# Shaping a nanobody against a DUF6950 domain-containing protein

A phenylalanine near the N-terminus of the target, a DUF6950 domain-containing protein, meets all three CDR loops of the starting nanobody. Every structure and binding verdict here is a computed prediction, with no experiment behind it.

Target: MTRFSFWRPALAAYFDSVKDREFAWGTHDCALFSAGGVEAMTGIDFAAGYRGRYSSLAGGLRLLRAEGFATHADLAAKHFAEIHPSQAQVGDIAAIRADDAGLYALGLVQGARILFLSVEGGIGSSDLLSAERAFRI

Starting nanobody: QVQLQESGGGLVQAGGSLRLSCAASGSSLSSILVGWYRQAPGKLRELVAAIVPIGLTFYADSVKGRFTISRDNAKNTVYLQMNSLKAEDTAVYYCNAERATRGALYSYWGQGTQVTVSS

In silico complex, binder last:
């Protein structure tokens, strides 16, 4: 995937624009937070088919599974090359296991950290090397 | 692929306003980064304002608070509203579009429209 010339300031502006936005399934959640960052850098919204079409975690998972994806990390894998997390760079997508059932939280890589949207609200971070999967944007 | 046509330039007195239009054909602007650039005689081309697909905007420091970039997806057109114009805003204004793909970044330019600000 090729990014816009101004992808760095676009990503920075994206973080500023969502930093105070409230968590809401189907409009602003961990997957849609990450997809919004990718759209700011590339113009490609890998979550376009889901945005605004669910209002709960279960609703979002039903939409994913109806289209043949087990997780939203698998949705990202359809659109972007999978890479080892140790090779992820600023603006790439990383997936951290959210529970033992194999669900992932998606986030945007920022150096040694992954930025992700927390259910409690706000942008949290985790260590990049705790990610199980990563995708080149 | 993407063809861009600027319009709305002209002669205007200092303190006045102009609205530039960049109409696109051949592709939707909804997934494209659009920028306005300008080049004054003897100067390098410089970014004035840009808008990304998610609606975020960027401005050169010299035009912040005076210029506004906006997009009308229904008309496939990007606008630059220029208020409180100054003599130093005199330049040829160019529209640029960038399309990111899996393999390449494509860049398209309009032919430019002259803006002249008289004192």

Numbering is sequential along each chain, not an antibody scheme, and residues are the binder's unless assigned to the target.

## Trial 1

Q: L56 in CDR2 rests against target helix residues A13 and Y14. How does L56->I fare against the starting design?

A: About equally, by prediction, so leucine stays. Isoleucine touches the same pair, probably burying a similar nonpolar surface.

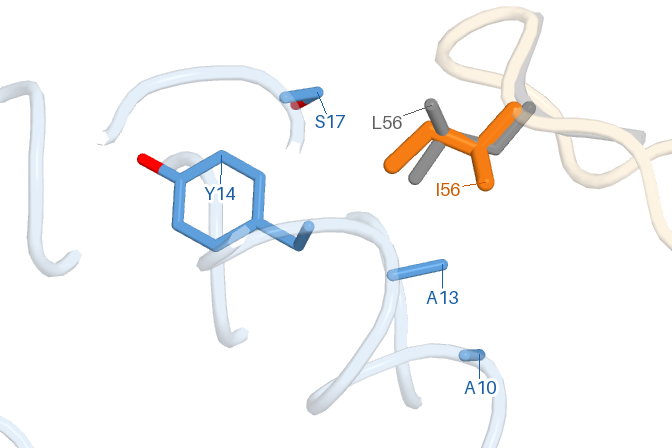
L56->I, with the old side chain gray, the new orange, and target A13 and Y14 blue. Each close-up shows one of several predicted models, with close polar atoms joined by dashes; the text follows the consensus of the predictions, so the two can differ.

## Trial 2

Q: A100 in CDR3 nestles against target F4 and T42. Could A100->F cost the binder some grip?

A: Yes, the predicted grip loosens sharply. No reliable complex emerges, suggesting there is no room for a ring.

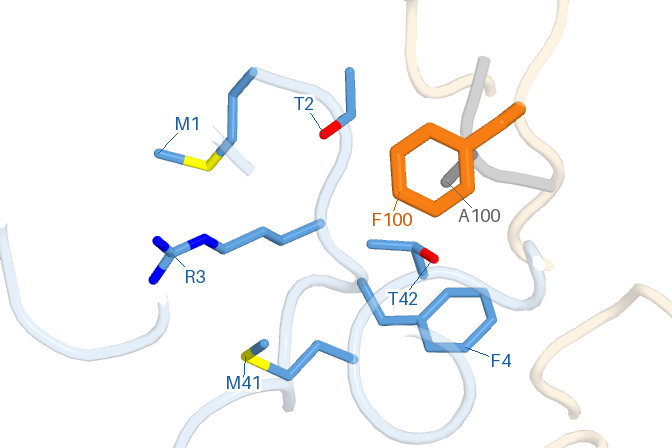
A100->F beside target F4 and T42.

## Trial 3

Q: L56 contacts target A13 and Y14. How would you characterise the effect of L56->F?

A: Favourable: predicted binding improves, making this the running best. The ring keeps both partners and reaches target S17, plausibly covering more helix. F58 also gains target F6, while I54 loses target Y14.

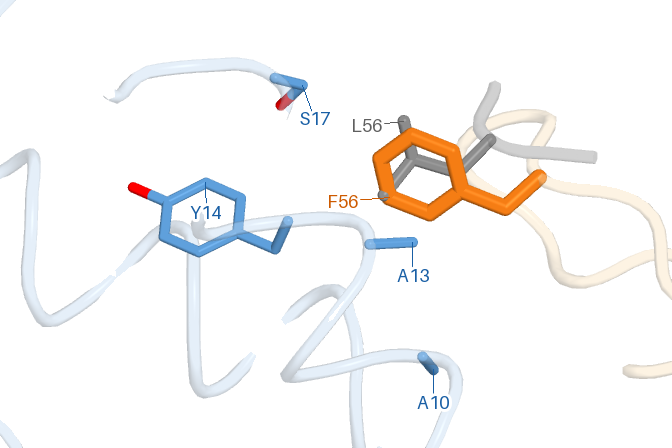
L56->F beside target A13, Y14 and S17.

## Trial 4

Q: In CDR2, V52 grazes target F4 and A10, and I54 lies against target E39 and A40. A104 in CDR3 has no steady partner. Up, down, or flat: binding after V52->T/I54->N/A104->E?

A: Up, by prediction, and all three carry forward. T52 settles against target A10 and A40, N54 adds a hydrogen bond to the target's G36 backbone, and E104 brushes target T2. Elsewhere, Y37 gains target F6, F56 gains target V18, and T101's backbone bonds to target T2. Pairing an amide with exposed backbone may help, but no replacement can be credited alone.

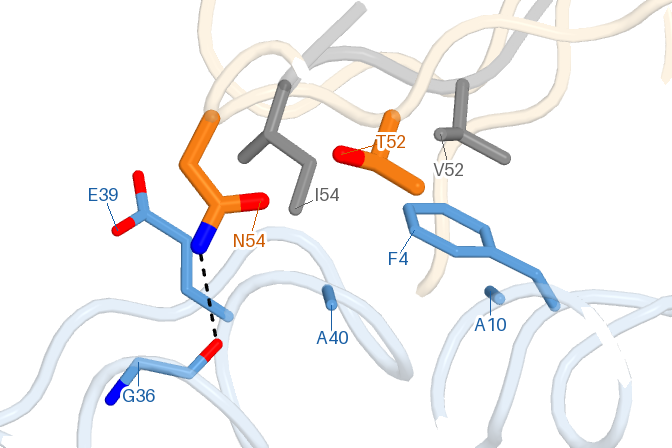
V52->T/I54->N beside target A10, G36, E39 and A40.

## Trial 5

Q: P53 in CDR2 sits against target F4 and G43. Is the P53->Y variant a stronger binder than the running best?

A: No, it is predicted to be far weaker, with no dependable placement. Proline's compact ring probably both fits here and shapes the loop.

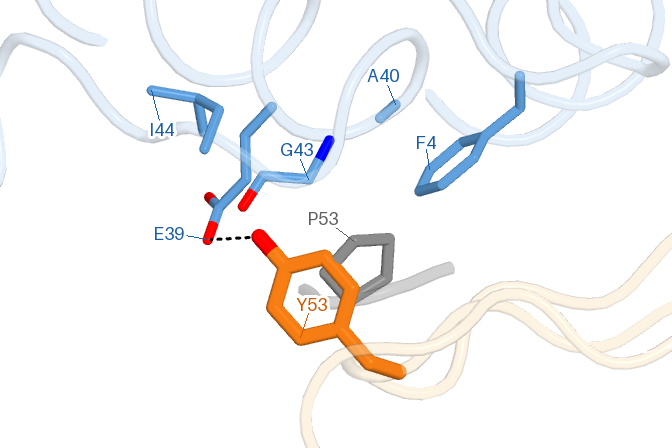
P53->Y beside target F4 and G43.

## Trial 6

Q: L33 in CDR1 leans on target F4. Quick check on L33->Y: gain, loss, or wash?

A: A large predicted loss. The binder no longer docks convincingly, perhaps because tyrosine pushes a hydroxyl into a nonpolar contact.

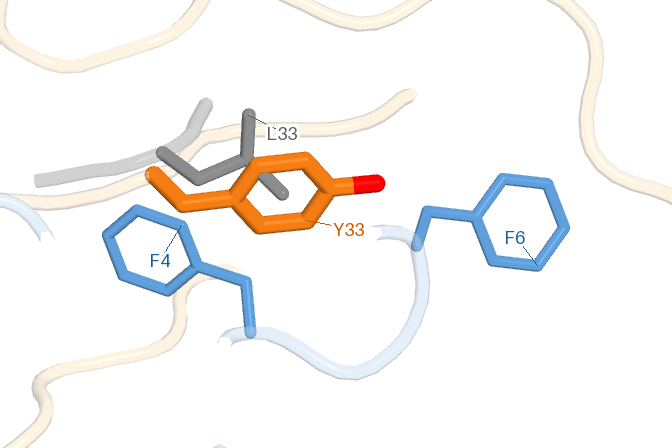
L33->Y beside target F4 and F6.

## Trial 7

Q: F56 covers target A13, Y14, S17 and V18, E104 skims target T2, and L105 meets target F4. How does F56->L/E104->L/L105->Q fare against the running best?

A: Far worse, by prediction, with no trustworthy complex. Placing polar glutamine beside target F4 may hurt, but the three effects cannot be separated.

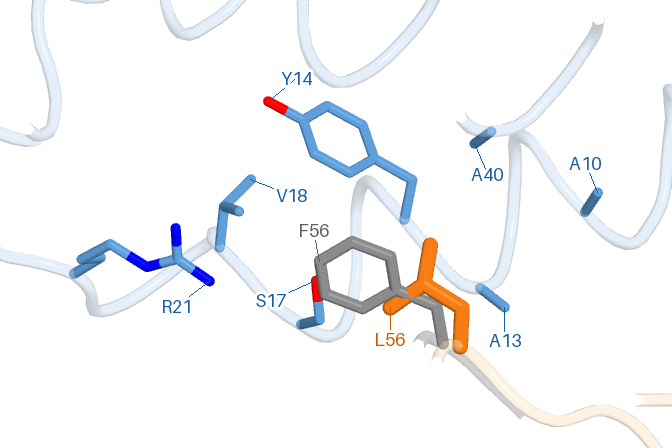
F56->L beside target A13, Y14, S17 and V18.

## Trial 8

Q: F56 spans target A13, Y14, S17 and V18. Could F56->W cost some grip?

A: Yes, the modelled grip loosens greatly, and the binder's position becomes uncertain. The double ring may be too bulky for this helix face.

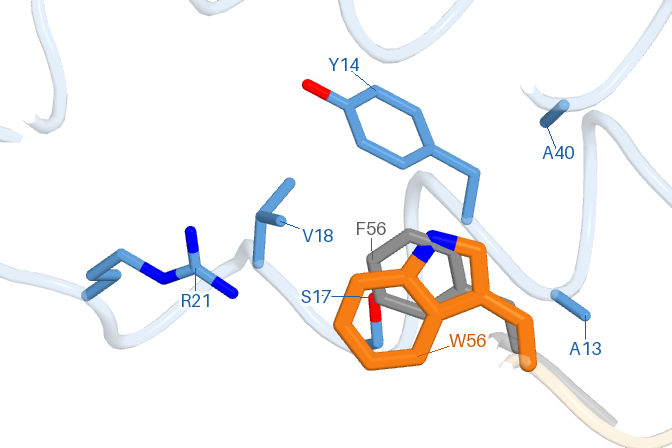
F56->W beside target Y14, S17 and V18.

## Trial 9

Q: N54 bonds to the target's G36 backbone and touches target E39 and A40. How would you characterise N54->Y?

A: Very unfavourable: predicted binding suffers badly, with no settled arrangement. Tyrosine probably sacrifices the hydrogen bond and crowds the helix.

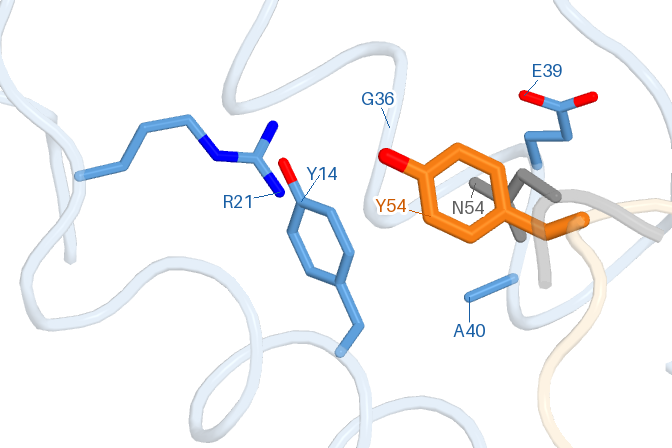
N54->Y beside target G36, E39 and A40.

## Trial 10

Q: T101 in CDR3 hydrogen-bonds through its backbone to target T2. Up, down, or flat after T101->M?

A: Predicted binding is far down. Methionine makes no lasting contact, and F56 loses target V18. Since the lost bonds use the backbone, threonine may act by holding the loop in shape.

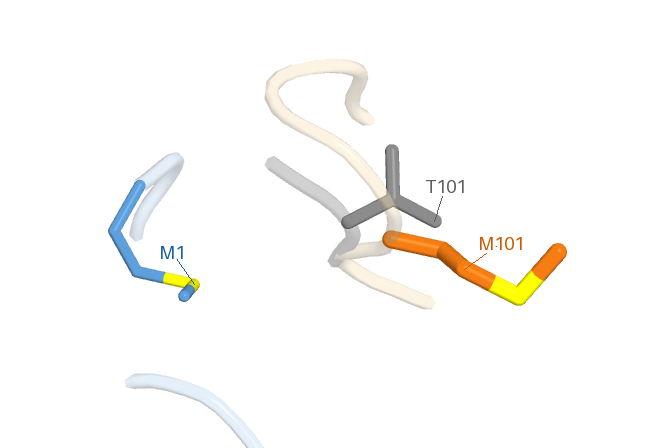
T101->M beside target M1.

## Trial 11

Q: The running best retains T101 and its backbone bonds to target T2. Is the T101->L variant a stronger binder?

A: No, it is predicted to be weaker. Leucine finds no steady partner, and A100 loses target T42, although E98 gains packing against target S5. Again, a larger nonpolar side chain may displace the loop.

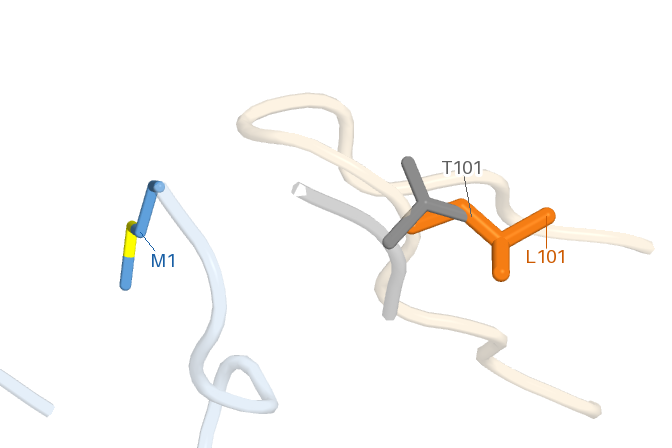
T101->L beside target M1.

## Trial 12

Q: P53 touches target F4 and G43. Quick check on P53->D: gain, loss, or wash?

A: A heavy predicted loss, with no reliable docking. Aspartate likely loosens the loop and puts charge against an aromatic ring.

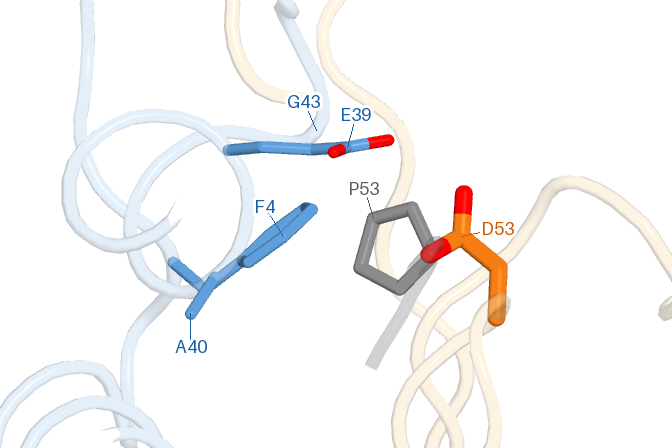
P53->D beside target F4, E39 and G43.

## Trial 13

Q: L33 presses on target F4. How does L33->V fare against the running best?

A: Much worse, as computed, and no convincing complex forms. Valine is still nonpolar but probably too short to fill the space.

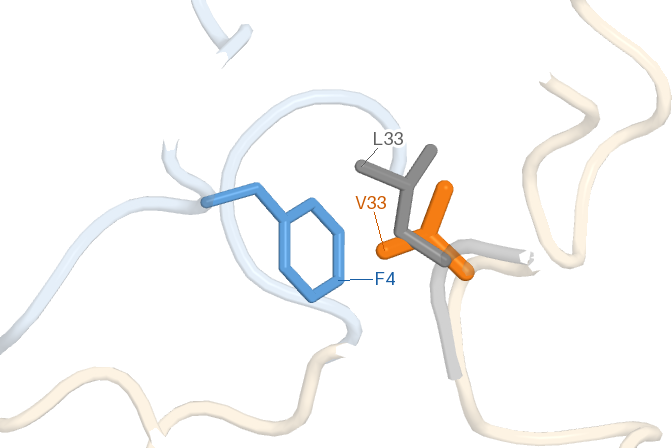
L33->V beside target F4, with the variant laid onto the earlier design's pose.

## Trial 14

Q: F56 lies along target A13, Y14, S17 and V18. Could F56->E cost some grip?

A: No, the predicted grip stays about as before, and F56 remains. Glutamate touches target A13 and Y14 and hydrogen-bonds to target S17. The backbones of R102 and E104 gain bonds to target M1 and T2 respectively, while T52 loses target A40 and F58 loses target A13. New bonds may offset lost packing.

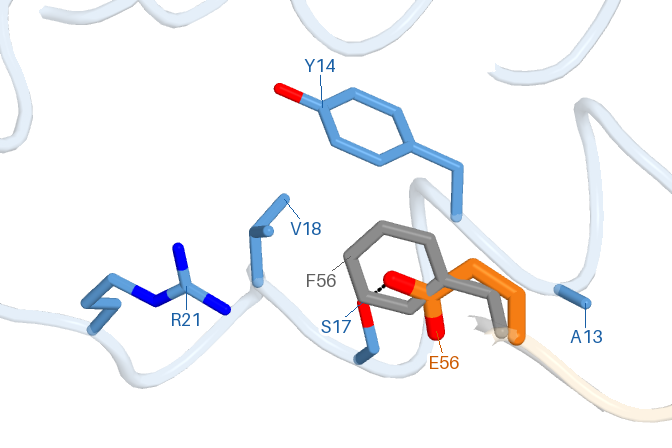
F56->E beside target A13, Y14 and S17.

## Trial 15

Q: F58 in CDR2 contacts target F6, P9, A10 and A13. How would you characterise F58->L?

A: Strongly unfavourable for predicted binding, leaving no dependable placement. Leucine probably cannot span this nonpolar patch as a flat ring does.

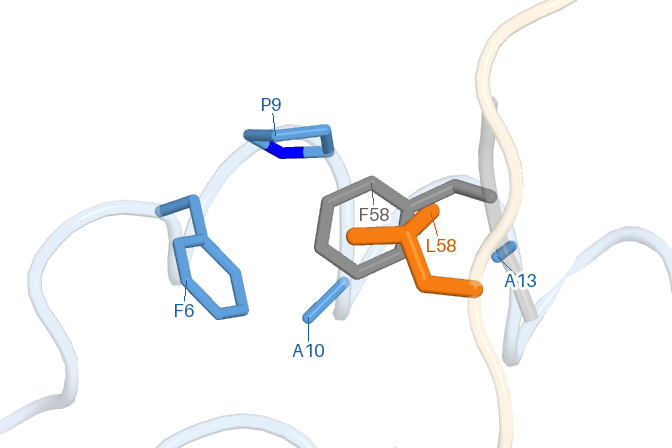
F58->L beside target F6, P9, A10 and A13.

## Trial 16

Q: F56 still meets target A13, Y14, S17 and V18. Up, down, or flat after F56->I?

A: Up, by prediction, and I56 joins the running best. It touches only target A13 and Y14, and T52 loses target A10, so contacts do not explain the gain. Isoleucine merely matches leucine in trial 1, so its value may depend on the replacements adopted since.

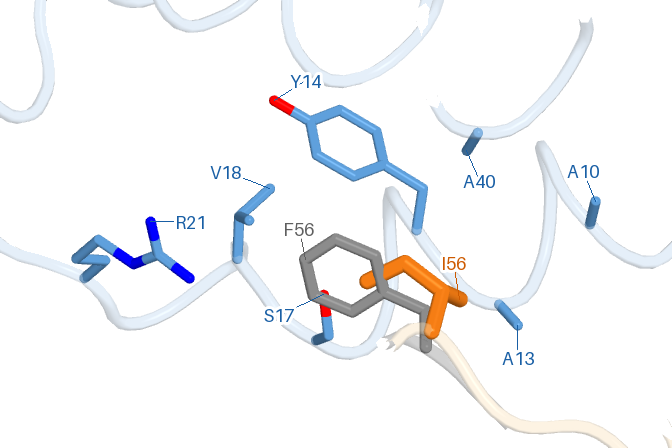
F56->I beside target A13, Y14, S17 and V18.

## Trial 17

Q: L33 abuts target F4. Is the L33->F variant a stronger binder than the running best?

A: No, it is predicted to be roughly equivalent, so leucine stays. The ring keeps target F4, while S31 loses its hydrogen bond to the target's G43 backbone. This tolerance suggests that tyrosine's trouble is its hydroxyl.

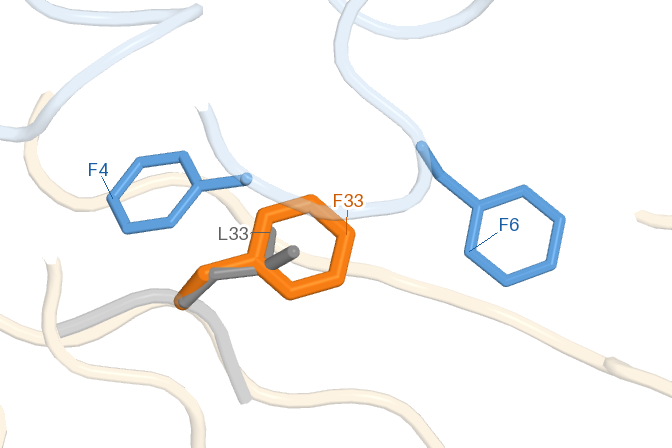
L33->F beside target F4 and F6.

## Trial 18

Q: T52 tucks against target A40. Quick check on T52->R: gain, loss, or wash?

A: A large predicted loss, with no credible complex. Long, charged arginine probably cannot fit among the target's alanines.

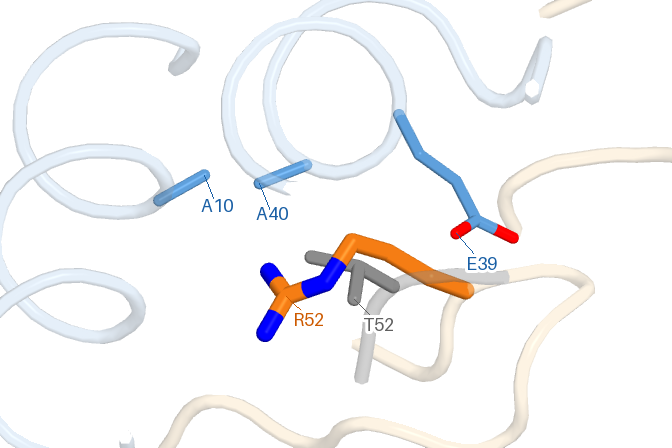
T52->R beside target A10, E39 and A40.

## What this target wants

The overall best, from trial 16, carries V52->T/I54->N/L56->I/A104->E. Its interface is confidently modelled, and it is predicted to bind far better than the start.

Final nanobody: QVQLQESGGGLVQAGGSLRLSCAASGSSLSSILVGWYRQAPGKLRELVAAITPNGITFYADSVKGRFTISRDNAKNTVYLQMNSLKAEDTAVYYCNAERATRGELYSYWGQGTQVTVSS

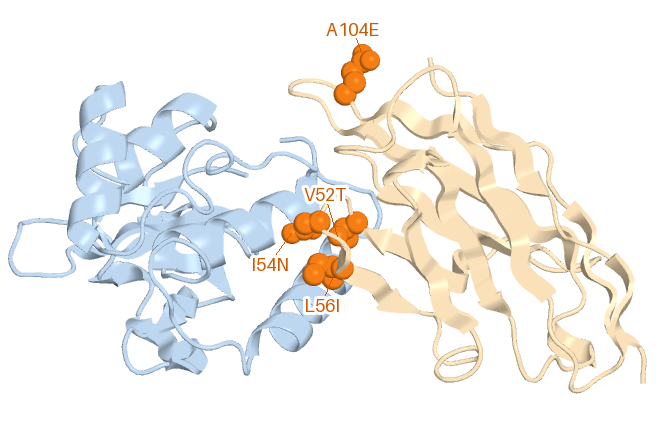
The final complex, with the target pale blue, the binder pale orange, and side chains that differ from the start as orange spheres.

The predictions favour a close nonpolar fit around target F4: leucine or phenylalanine at binder position 33, proline at 53 and small alanine at 100, with L105 alongside. They favour aromatic F58 across target F6 and the adjoining helix, while framework Y37 and L47 also meet target F6. Position 56 is more forgiving, with isoleucine preferred in the final setting.

Small polar residues suit 52 and 54, though their benefit appears only jointly with E104. Modelled hydrogen bonds tie S31, N54, E98 and T101 to target G43, G36, S5 and T2 respectively.

The predictions disfavour bulky replacements at 52, 53, 54 and 100, aspartate at 53, tryptophan at 56, valine or tyrosine at 33, leucine at 58, and longer nonpolar side chains at 101.